User: A glutamate on one helix of my target, cell division cycle protein 27 homolog from Bdelloidea, is modelled against a nanobody's CDR3 loop.

Target: MSVAIDSVKVYINQFIHNFDYVDAIFLAERLYAEVKNDESTYLLARTYYLSGDVNKSYWLLRNSSIEHVPAAKLLLAKCCFDTDKLHEAESILVGNCLSINTLALDDFVNDHGDQAAFALQLLAKVCEKSDRHQKASECYRKSLKLNPFLWSSFEALCRLGRYFKN

Starting nanobody: QVQLQESGGGLVQPGGSLRLSCAASGSLGIFRSMGWYRQTPGNQRELVATITSNGSIYYADSLKGRFTISRENAENTVYLQMNSLKPEDTAIYYCKYREVTRRGTYLYYWGQGTQVTVSS

In silico complex, binder last:
């Protein structure tokens, strides 16, 4: 673990914090070129995404394999969602859980770690956008079970309530 | 479909070494990664190491440089060199293969597992 590499990461994050995406991308691209690993890949993908270049983020992540990095997996799914690749987003999110129809919360938490609540919320959005309102509701409820402070999941359940009988 | 054949497990004394191999065969995808997970009784499978088709490598922090993953692209075979083995490394080691189809479907395959036992 080089001190120079850690310093570069600090500056990249500082540029992102100050909305200086031009300098953040420049440094993150250089870091990625020098040290091509999971961390530099995710940092560059995240920087592209935050700068609005969703397609660059998507292709970088898709051409790498970072399924063991939950934040990167979620970011890839988010890129898919933002570009209307709903099937791909769903496939990424359900991953090791086999299918959305047999989704077990414990398996999902094991697969997504600390990102599980947010992954469920995104999966719910995928389902909602593909008109699977019952599945969307199930996923929003599960996201709230993991993180009760996700107001946006609660709001979505209220919106979806008009499709169901009480 | 993809089939995975693991080999190289066995019984070894503490401090010893083993080399696991996993060969993938069948209809292999372009965008793929392969790696190793391990499982002890009563616990979830935990990541050991992965390597991607573009050469990216990741190791679980707990291994502290004792394990090395490598691959042989022409044969779609990955190896896990395990050195300085400890009793806590005793587990079933599973090969995992992941691919992304052109349609955007992510497919996951597991090997049958190979037992590694480190005992005094």

How do they meet?

Reply: All structures and binding effects here are computed rather than measured. That glutamate is Glu88, with each chain numbered sequentially, not by an antibody scheme. CDR3 lies against its helix, while CDR1 and CDR2 meet the target loop around Ser65 and His68. Each step alters the incumbent, the best nanobody so far.

User: Where does tyrosine 106 to asparagine land relative to the incumbent?

Reply: Below it, by prediction. This CDR3 tyrosine rests on target Leu76, Glu88, Ser91 and Ile92, hydrogen bonding to Glu88 and, through its backbone, to Ser91. The variant has no reliable pose; asparagine probably cannot cover this partly hydrophobic patch.

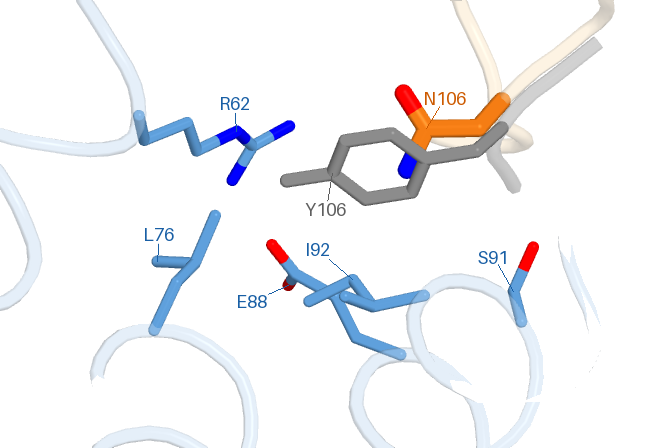
Tyrosine 106 (gray) to asparagine (orange) is overlaid on the earlier pose, with target Arg62, Leu76, Glu88, Ser91 and Ile92 in blue. Dashes in these pictures mark polar contacts in a single prediction; the discussion ignores those that don't recur across predictions.

User: Which way would glycine 104 to valine, with tyrosine 106 to leucine, move binding?

Reply: Downward, in the model. Binder Gly104 only grazes target His87, Glu88 and Ser91, and the variant cannot be placed confidently. Leucine lacks tyrosine's ring and hydroxyl, but either substitution could be responsible.

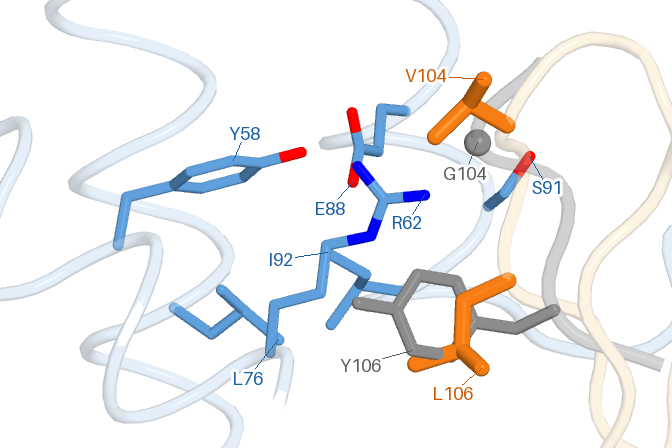
Tyrosine 106 to leucine and glycine 104 to valine appear with target Arg62, Leu76, Glu88 and Ile92.

User: Is threonine 101 to isoleucine an improvement?

Reply: No, it is a predicted setback. This CDR3 threonine makes a backbone hydrogen bond to target Arg62, and the variant's placement is uncertain. Isoleucine has the same backbone, so that contact doesn't explain the loss.

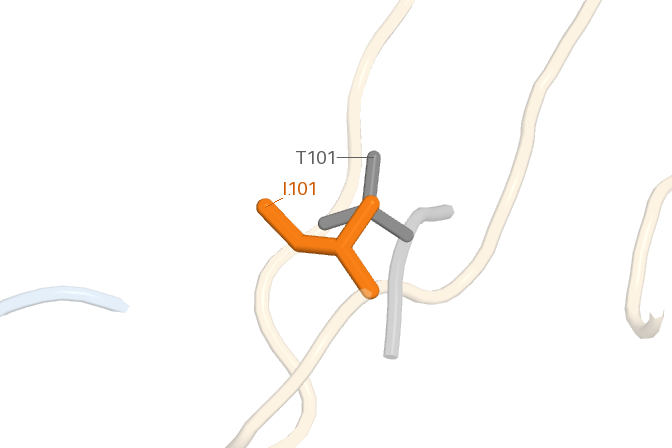
Threonine 101 to isoleucine is shown with no target residue near enough to draw.

User: I need at least the incumbent's binding. Does arginine 32 to lysine, with glycine 104 to lysine, clear that bar?

Reply: No, it is expected to fall short. In the incumbent, CDR1's Arg32 has no consistent partner and Gly104 hardly meets the target. No dependable pose emerges, and this step cannot separate the substitutions.

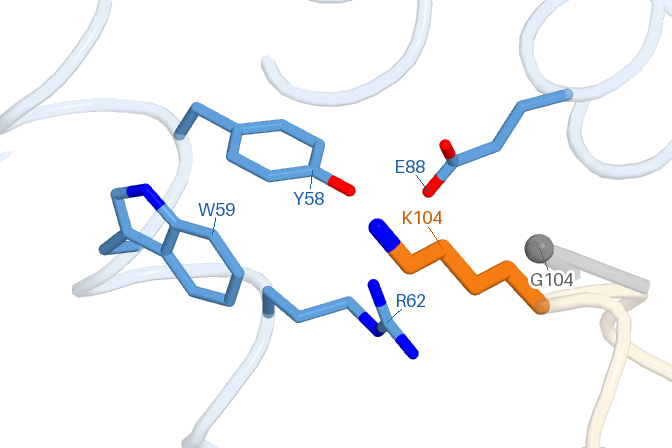
Glycine 104 to lysine appears with target Tyr58, Trp59, Arg62 and Glu88.

User: Where does threonine 101 to valine, with tyrosine 106 to threonine, land?

Reply: Below the incumbent, as modelled. The new contacts are unresolved. Threonine seems too small to replace the ring against target Leu76 and Ile92, though the valine may also cost something.

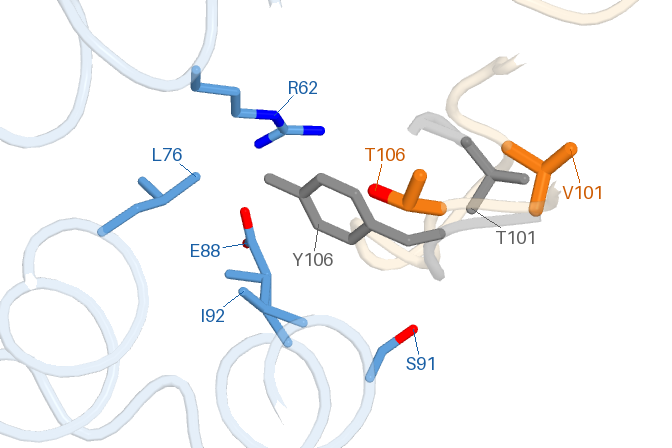
Tyrosine 106 to threonine and threonine 101 to valine are overlaid on the earlier pose, with target Arg62, Leu76, Glu88 and Ile92.

User: In what direction would tyrosine 106 to alanine move binding?

Reply: The prediction is downward. There is no trustworthy pose, and a methyl group presumably gives up most of the ring's packing, along with the hydrogen bond to target Glu88.

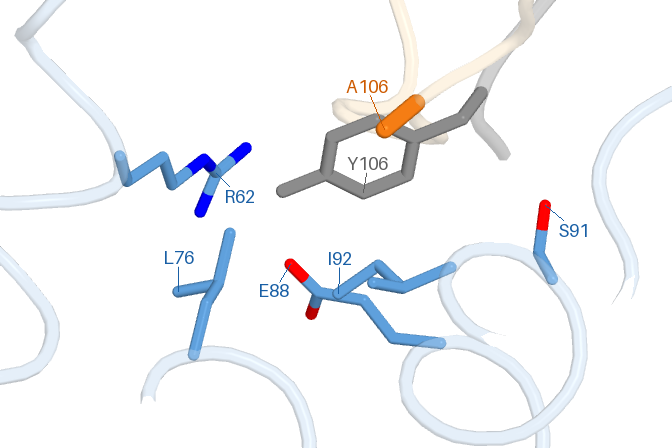
Tyrosine 106 to alanine is drawn with target Arg62, Leu76, Glu88, Ser91 and Ile92.

User: Does valine 100 to serine improve on the incumbent?

Reply: No, predicted binding falls. This CDR3 valine only brushes target Arg62, and the variant has no settled placement. Contacts explain little; valine may help shape the loop.

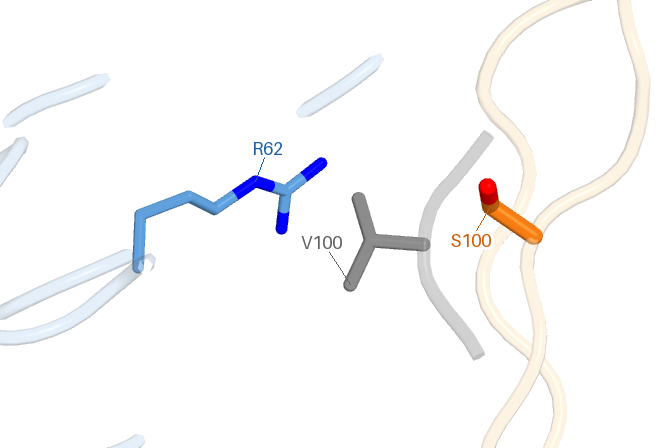
Valine 100 to serine appears beside target Arg62.

User: Does tyrosine 106 to isoleucine at least match the incumbent?

Reply: No, it falls short in the model. Tyrosine's packing and hydrogen bonds give way to an uncertain pose. Alongside asparagine and alanine, this suggests that neither polarity nor hydrophobicity alone replaces a hydroxyl-bearing ring.

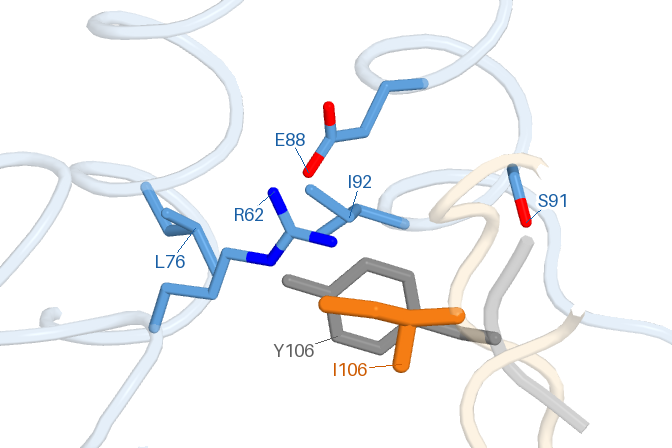
Tyrosine 106 to isoleucine is shown with target Arg62, Leu76, Glu88, Ser91 and Ile92.

User: Where does threonine 52 to phenylalanine land?

Reply: Lower, by prediction, so the starting design remains the incumbent. This CDR2 threonine sits against target Ser65. The variant lacks a credible pose, perhaps because the ring crowds that target loop.

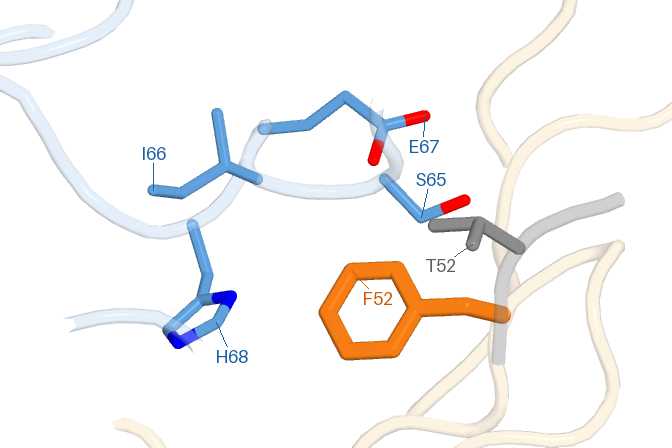
Threonine 52 to phenylalanine appears with target Ser65, Ile66, Glu67 and His68.

User: Which way would threonine 105 to asparagine move binding?

Reply: Sharply upward in the model, making this the incumbent. Both residues hydrogen bond from CDR3 to target His87. Elsewhere, binder Arg32 and Ser53 gain hydrogen bonds to target Ser65, while binder Leu47 and Tyr108 lose their packing with target His68 and Gly95, respectively. Asparagine may let the nanobody settle differently, since the local contact alone doesn't explain the gain.

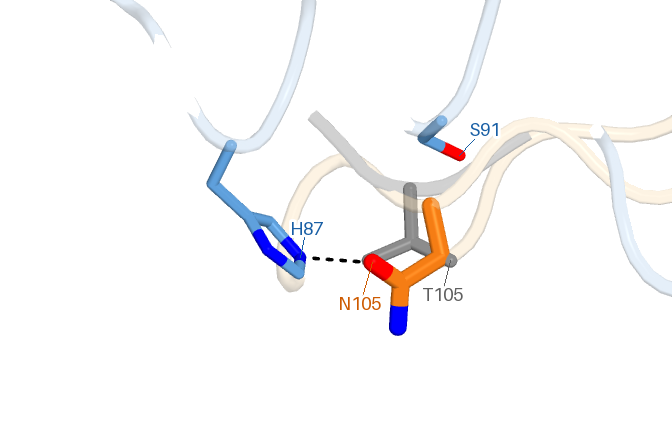
Threonine 105 to asparagine is drawn with target His87 and Ser91.

User: Is threonine 50 to leucine, with arginine 98 to histidine, an improvement?

Reply: No, it is a large predicted setback. CDR2's Thr50 lies against target His68, and CDR3's Arg98 against Glu67 and His68. The variant cannot be positioned reliably. Added bulk at 50, or losing a long cation beside the glutamate, could be responsible.

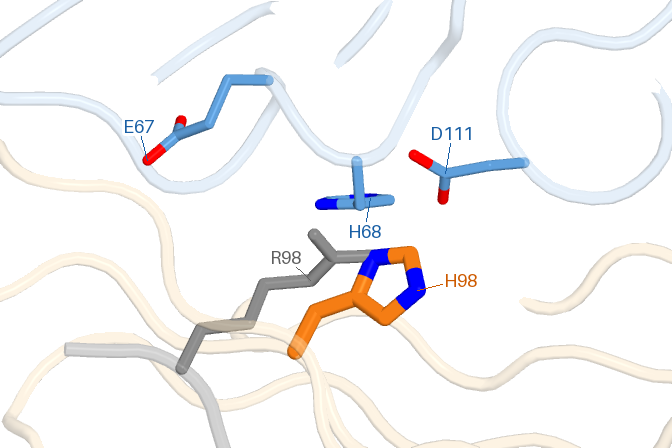
Arginine 98 to histidine appears with target Glu67, His68 and Asp111.

User: Does arginine 103 to serine clear the incumbent's bar?

Reply: No, its computed binding falls short. This CDR3 arginine skims target His87, while serine finds no steady partner. Binder Arg32 loses its backbone hydrogen bond to target Ser65, although binder Tyr106 and Tyr108 gain packing with target Glu67 and Gly95, respectively. The cost may be indirect.

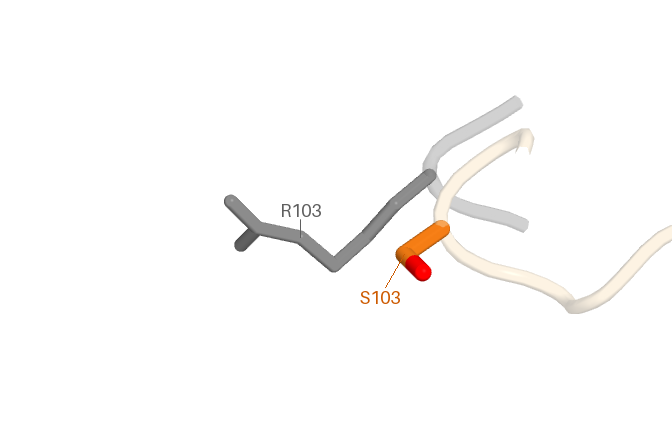
Arginine 103 to serine is shown with no target residue near enough to draw.

User: Where does glycine 104 to lysine land on its own?

Reply: Above the incumbent, by prediction, and it is kept. Glycine scarcely reaches target Glu88 and Ser91, whereas lysine lies against Arg62 and Glu88. Framework Leu47 also regains target His68. The added packing seems to outweigh the like charge of Arg62. The earlier loss with this lysine may reflect its companion substitution or the absence of binder Asn105.

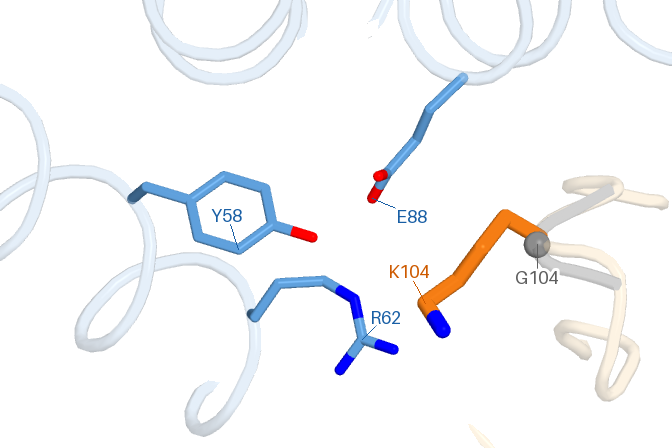
Glycine 104 to lysine is drawn with target Tyr58, Arg62 and Glu88.

User: In what direction would arginine 32 to tyrosine, with leucine 107 to asparagine, move binding?

Reply: Steeply downward, as computed. Binder Arg32 now packs and hydrogen bonds with target Arg62 and Ser65 and forms a salt bridge with Glu67, while CDR3's Leu107 rests on target Asn96. The variant has no firm pose. Losing arginine's network is a plausible cause, but neither substitution is isolated.

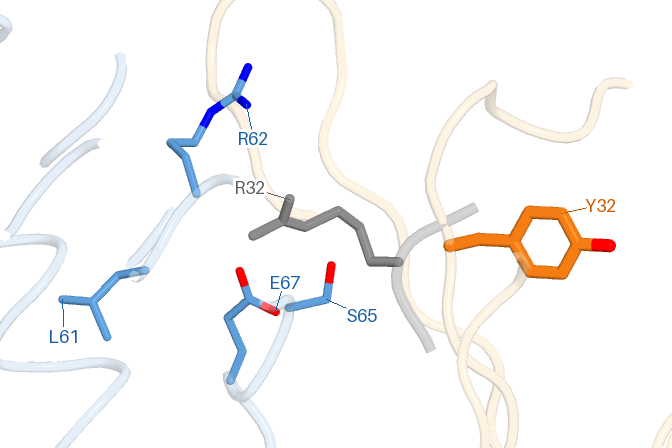
Arginine 32 to tyrosine is overlaid on the earlier pose, with target Leu61, Arg62, Ser65 and Glu67.

User: Is serine 56 to glycine, with tyrosine 108 to arginine, an improvement?

Reply: Yes, a predicted improvement, and both carry forward. CDR2's Ser56 grazes target Lys36, and glycine makes no lasting contact. In CDR3, arginine keeps tyrosine's backbone hydrogen bond to target Asn96 and trades packing against Gly95 for Cys97. Despite nearby target Lys73, it adds hydrogen bonds to the Ile92 and Val94 backbones and a salt bridge with Asp111. Binder Arg32 also gains a hydrogen bond to target Leu61's backbone. The new polar contacts may explain the gain, though glycine could contribute.

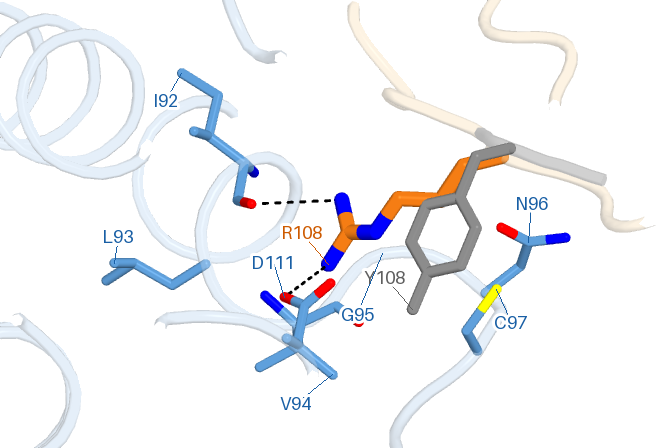
Tyrosine 108 to arginine appears with target Ile92, Val94, Gly95, Asn96, Cys97 and Asp111.

User: Does threonine 50 to tyrosine, with arginine 98 to serine, clear the bar?

Reply: No, it is predicted to fall far short. Tyrosine still meets target His68, but serine only brushes Glu67, where arginine packs against both. The pose shifts: binder Lys96 gains a salt bridge with target Asp111, while binder Arg32 loses its hydrogen bonds to the backbones of target Leu61 and Arg62. Either substitution might drive the shift.

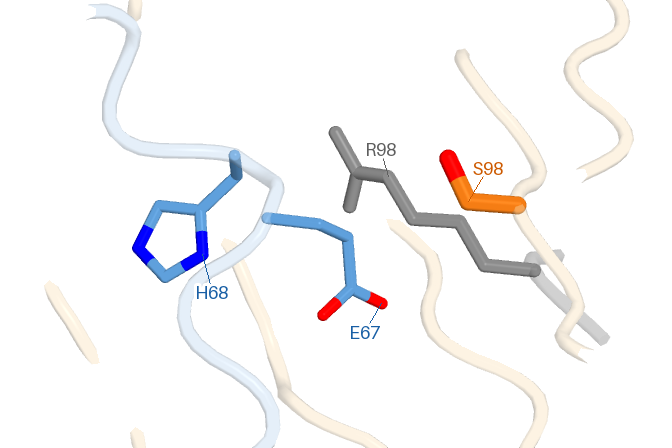
Arginine 98 to serine is drawn with target Glu67 and His68.

User: Which design is best overall, and what does this target want?

Reply: The best combines threonine 105 to asparagine, glycine 104 to lysine, serine 56 to glycine and tyrosine 108 to arginine. It has a confidently modelled interface and is predicted to bind far better than the start.

Final nanobody: QVQLQESGGGLVQPGGSLRLSCAASGSLGIFRSMGWYRQTPGNQRELVATITSNGGIYYADSLKGRFTISRENAENTVYLQMNSLKPEDTAIYYCKYREVTRRKNYLRYWGQGTQVTVSS

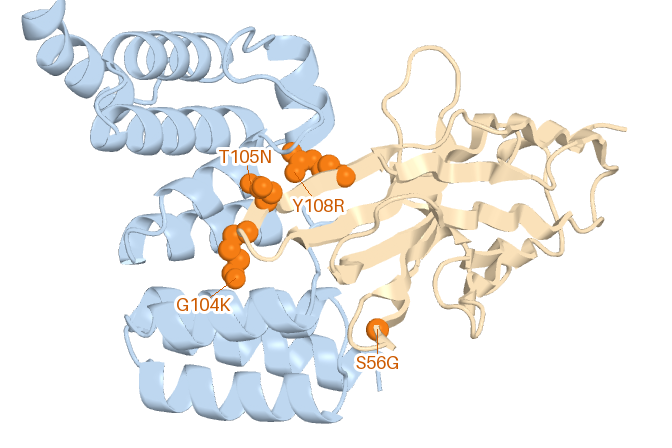
The final complex shows the target in pale blue and the binder in pale orange, with side chains that differ from the start as orange spheres.

The predictions favor a CDR3 with tyrosine at 106 over target Leu76, Glu88 and Ile92, asparagine at 105 by His87, and lysine at 104 against Arg62 and Glu88. They also favor arginine at 108 reaching target Asp111, though it is tested only alongside glycine at 56. Around the target's Ser65 to His68 loop, they support keeping long, positive arginines at binder positions 32 and 98 and compact threonines at 50 and 52, with only 52 tested alone.

They argue against smaller, nonaromatic residues at 106, a bulky ring at 52, and the paired enlargement of 50 and shortening of 98. Binder Val100, Thr101 and Arg103 also look worth keeping: they touch the target sparingly, yet each replacement tried lowers predicted binding.